# Antibody substitutions against a pathogenicity locus protein

The target is a Pathogenicity locus protein from Gammaproteobacteria, or possibly one domain of it: MAFSAVEKNALLSVKGVGPTVIKRFEEIGIDSFEKLAVQDAKTIAEMVASMLKTTCWKNSPQALAAIEGAILRARQGC

The starting binder is an antibody Fv: VH: QVQLVQSGAEVKKPGASVKVSCKASGYTFTDYDINWMRQAPGQGLEWMGWIYPDPGITKYADKFQGRVTFTLDTSISTAYMELSRLRSDDTAVYYCARPLTNYSPFAYWGQGTLVTVSS VL: DVVMTQSPLSLPVTLGQPASISCRSSQSVHPILQRFALHWYLQKPGQSPQLLIYKASNRASGVPDRFSGSGSGTDFTLKISRVEAEDVGVYYCMQGFQLPLTFGQGTKLEIK

HC and LC denote the binder's heavy and light chains, each numbered sequentially. Every structure and outcome here reflects a computational model's view of the interface, not a laboratory measurement.

The site is mostly helical. The HC faces target L72, R75 and the loop residue D40, while the LC covers target E27 to K35 and T43 to M51. Both chains touch target V38.

## The HC CDR2 loop

What is the effect of D to K at HC position 54?

Result: Predicted affinity increases, and this variant becomes the baseline, the best design so far. Neither side chain touches the target steadily, so contacts do not explain the gain. Longer-range electrostatics may contribute.

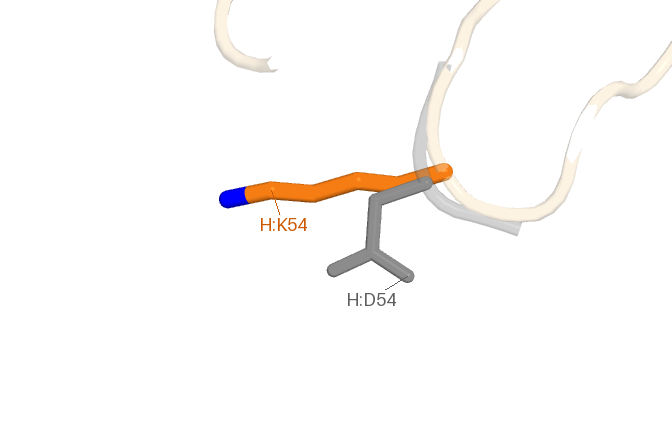
D to K at HC position 54, with the old side chain gray and the new one orange; target residues, blue in close-ups, are too distant to appear here. Here and below, any dashes link polar atoms that lie close in one sampled model; the text goes by what most predictions agree on, which may be fewer bonds.

How does I to E at HC position 57 fare?

Result: Predicted affinity is about the same, and the baseline stays. Isoleucine rests against target R75 and Q76, whereas glutamate only grazes these and target L72. No salt bridge forms with the nearby arginine.

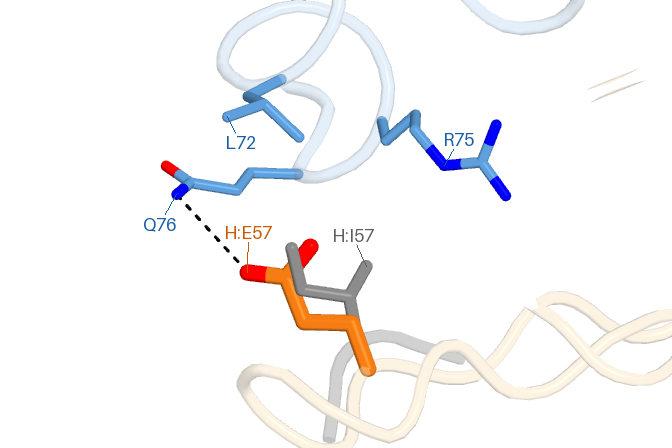
I to E at HC position 57, with target L72, R75 and Q76.

What follows from P to Y at HC position 55?

Result: The predicted effect is positive, and the substitution joins HC K54 in the baseline. Proline has no steady target contact, but tyrosine reaches target L72. Covering this hydrophobic side chain with a ring plausibly explains the gain.

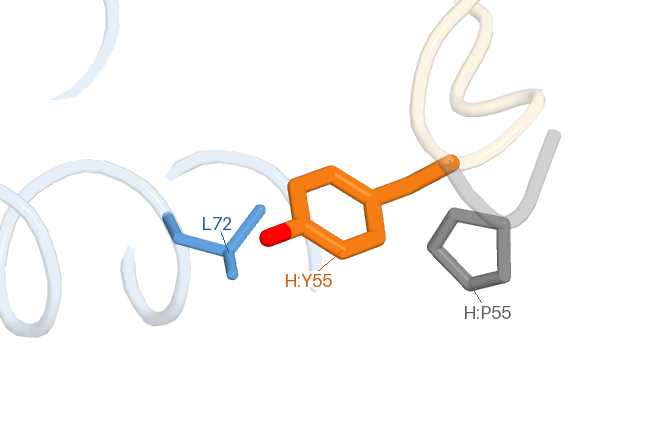
P to Y at HC position 55, with target L72.

## The LC CDR1 and CDR3 loops

What does H to Q at LC position 30 do?

Result: Predicted affinity decreases, so histidine stays. It hydrogen-bonds to the backbone of target E27 and lies against target I28. Glutamine keeps neither contact, perhaps because its flexible side chain positions a hydrogen-bond donor less reliably than the ring does.

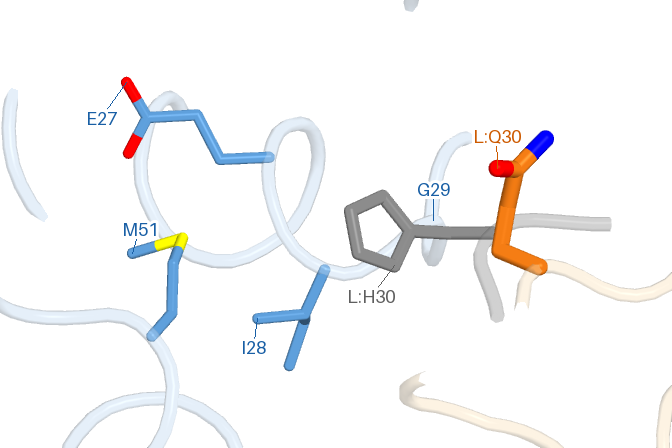
H to Q at LC position 30, with target E27, I28, G29 and M51.

How does V to L at LC position 29 compare with the baseline?

Result: The variant is less likely to bind, by the model, and is dropped. Valine brushes target K35, while leucine has no steady contact. Packing against target G29 passes from LC L33 to LC H30, suggesting that the larger residue shifts the loop.

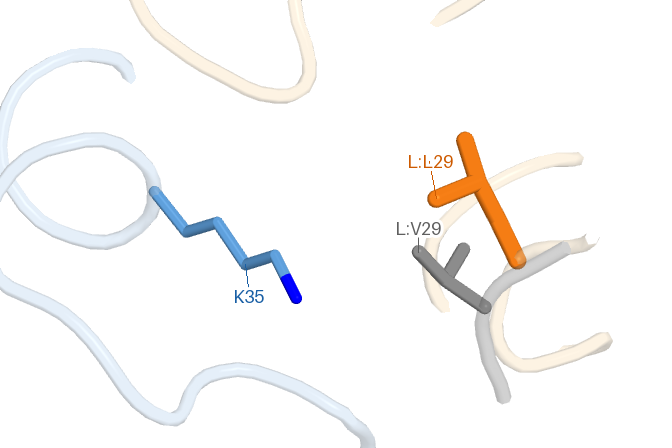
V to L at LC position 29, with target K35.

What happens with Q to W at LC position 98?

Result: Predicted affinity decreases sharply, and glutamine is kept. It lies along target K35, whereas with tryptophan the model cannot place the binder reliably. The ring may be too bulky, but there are no dependable contacts to confirm this.

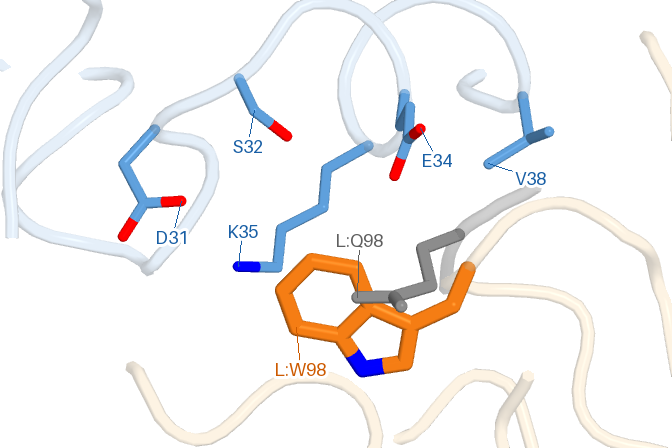
Q to W at LC position 98, laid onto the earlier design's pose, with target D31, S32, E34, K35 and V38.

What is the effect of H to P at LC position 30?

Result: The predicted effect is negative, and the baseline stands. Proline touches target G29, but gives up the hydrogen bond to target E27 and the packing against target I28. Glutamine loses the same contacts, which suggests that they underlie histidine's advantage.

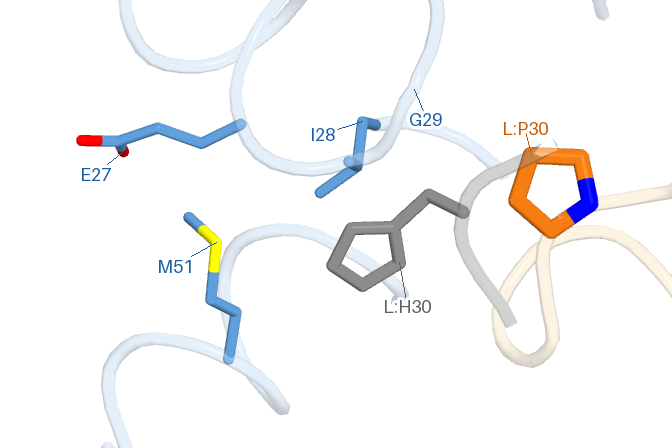
H to P at LC position 30, with target E27, I28, G29 and M51.

How does Q to Y at LC position 98 fare?

Result: By the model, this variant is far less likely to bind, and it is set aside. Glutamine's contact with target K35 gives way to an uncertain placement. As tryptophan behaves likewise, this position probably accommodates large aromatic rings poorly.

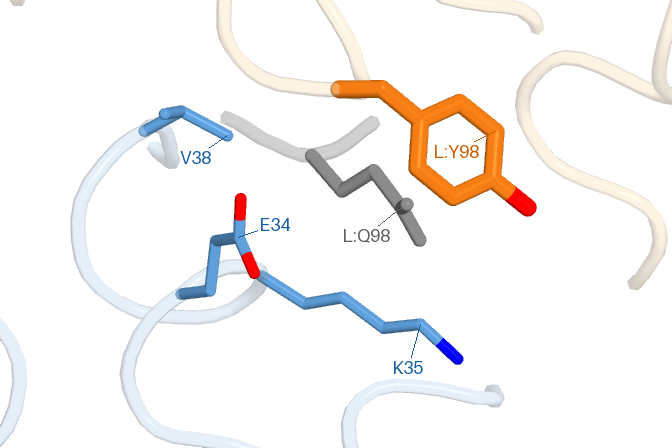
Q to Y at LC position 98, with target E34, K35 and V38.

What does I to L at LC position 32 do?

Result: The predicted effect is neutral, so isoleucine remains. It contacts target I28 and M47, while leucine contacts target M47 and S50. Either aliphatic shape seems able to cover the methionine.

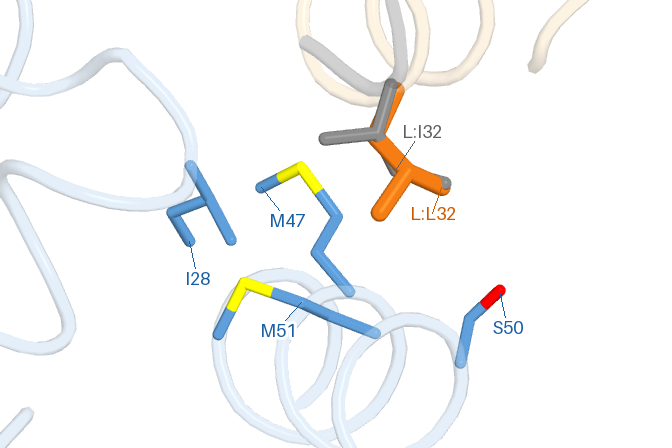
I to L at LC position 32, with target I28, M47, S50 and M51.

What follows from I to H at LC position 32?

Result: Predicted affinity decreases, and the variant is dropped. Histidine loses target I28 and only skims target M47. LC H30 also loses its hydrogen bond to target E27, while target E46 loses its packing with LC F36 and its salt bridge with LC K55. A polar ring probably suits this hydrophobic patch poorly, unsettling its neighbours.

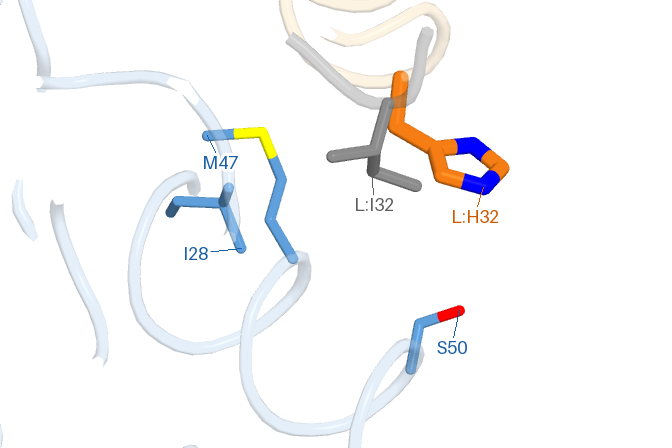
I to H at LC position 32, with target I28, M47 and S50.

What happens with V to W at LC position 29?

Result: The predicted effect is negative, so valine stays. Its faint contact with target K35 disappears, LC F36 and K55 lose their interactions with target E46, and LC L101 stops packing against target V38. Both larger replacements therefore seem to disturb a loop shape that valine supports.

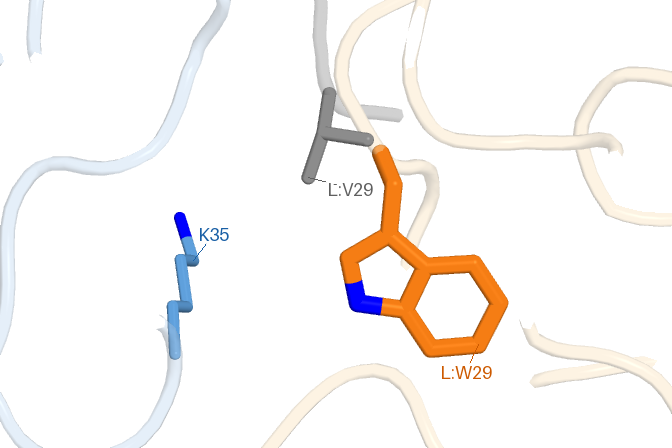
V to W at LC position 29, with target K35.

How does G to W at LC position 96 compare with the baseline?

Result: Predicted affinity decreases greatly, and glycine is retained. Glycine lightly touches target V38 and Q39, while tryptophan packs against that valine and hydrogen-bonds to its backbone. These added contacts do not explain the loss. Crowding is one possibility, since packing against target G29 moves from LC L33 to LC H30.

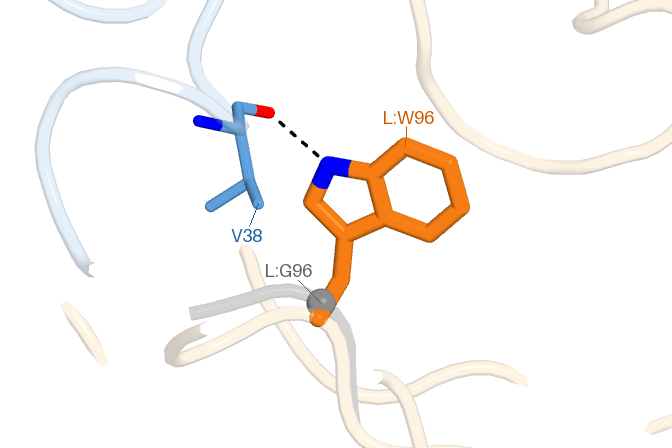
G to W at LC position 96, with target V38.

What is the effect of L to Y at LC position 33?

Result: The model makes this variant less likely to bind, and leucine stays. Leucine sits against target G29, I30 and M47. Tyrosine keeps only the methionine and adds packing and a hydrogen bond with target Q39, while LC F36 loses target E46. The new bond apparently does not repay the lost packing.

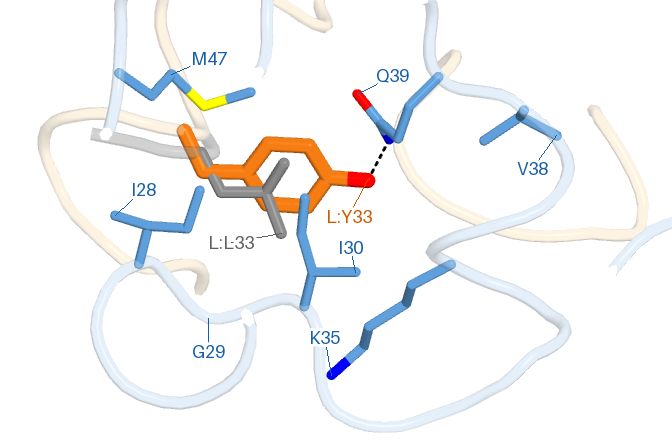
L to Y at LC position 33, with target I28, G29, I30, K35, V38, Q39 and M47.

## The HC CDR3 loop

What does N to T at HC position 102 do?

Result: Predicted affinity increases greatly, and the variant becomes the baseline. Asparagine scarcely reaches target D40, whereas threonine hydrogen-bonds to it through its backbone. The backbones of HC Y103 and S104 also bond to that aspartate, as does the serine's side chain. Beta-branched threonine may favor a loop shape that points these donors toward the carboxylate.

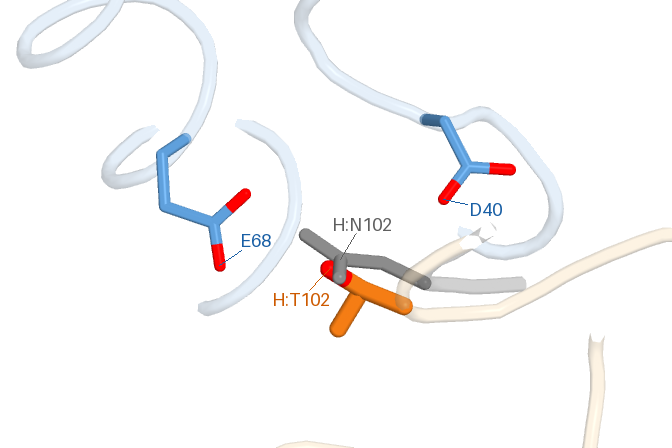
N to T at HC position 102, with target D40 and E68.

## The LC CDR3 loop

How does L to K at LC position 99 fare?

Result: The predicted effect is strongly negative, so leucine is kept. The backbone-to-backbone hydrogen bond with target E34 survives, but packing against target E34 and V38 is lost. HC W50 also comes away from target A37 and V38. A charged side chain probably fits poorly in this hydrophobic meeting point of the two chains.

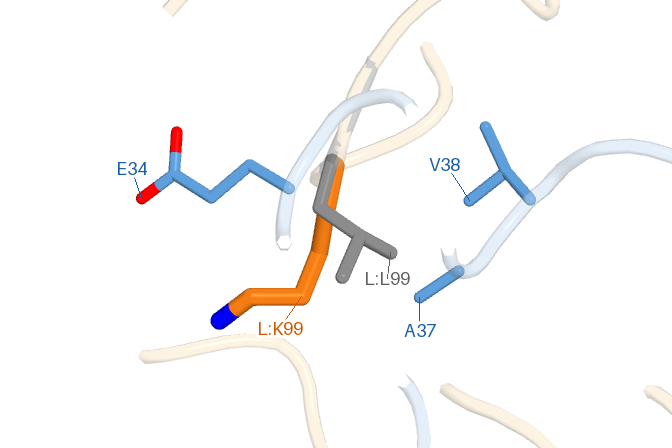
L to K at LC position 99, with target E34, A37 and V38.

What follows from F to D at LC position 97?

Result: Predicted affinity decreases steeply, and the baseline stands. Both residues make only glancing contact with target E34, K35, V38 and Q39. However, target D40 loses its hydrogen bonds with HC T101 and with the backbones of HC T102 and Y103. Phenylalanine may indirectly support that loop's position in a way that a small, charged residue cannot.

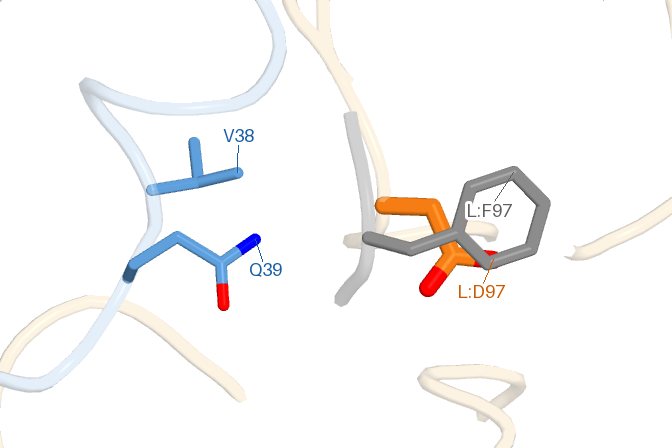
F to D at LC position 97, with target V38 and Q39.

## The whole interface

The best design carries D to K at HC position 54, P to Y at HC position 55 and N to T at HC position 102. By the model, it is far more likely to bind than the starting binder, and its interface is predicted with confidence.

Its sequence is: VH: QVQLVQSGAEVKKPGASVKVSCKASGYTFTDYDINWMRQAPGQGLEWMGWIYPKYGITKYADKFQGRVTFTLDTSISTAYMELSRLRSDDTAVYYCARPLTTYSPFAYWGQGTLVTVSS VL: DVVMTQSPLSLPVTLGQPASISCRSSQSVHPILQRFALHWYLQKPGQSPQLLIYKASNRASGVPDRFSGSGSGTDFTLKISRVEAEDVGVYYCMQGFQLPLTFGQGTKLEIK

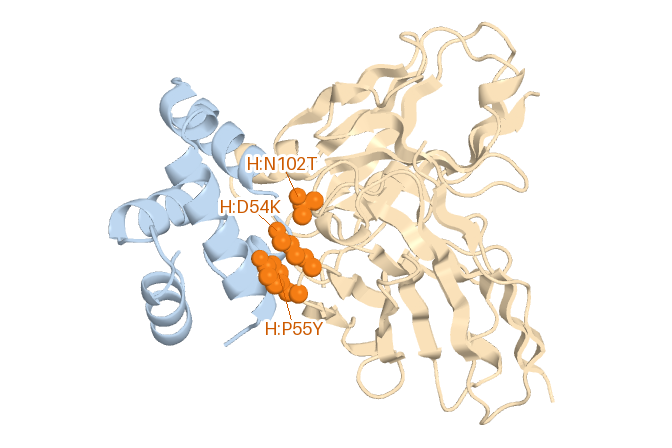
The final complex, with the target pale blue, the binder pale orange and the side chains that differ from the start as orange spheres.

On the HC, the predictions favor threonine at position 102, with positions 101 to 104 offering hydrogen bonds to target D40. They also favor tyrosine at HC 55, joining HC Y52 on target L72, and lysine over aspartate at HC 54. The modelled interface further includes salt bridges from HC D33 to target R75 and from LC K55 to target E46, although no variant tests these directly.

On the LC, the predictions favor histidine at 30 for the backbone of target E27, isoleucine or leucine at 32 and leucine at 33 for target M47, and leucine at 99 for target V38. They disfavor larger residues at LC 29, histidine at LC 32, tyrosine at LC 33, tryptophan at LC 96, large aromatics at LC 98, aspartate at LC 97 and lysine at LC 99. Even residues that hardly touch the target, such as LC V29, G96 and F97, are predicted to be worth preserving.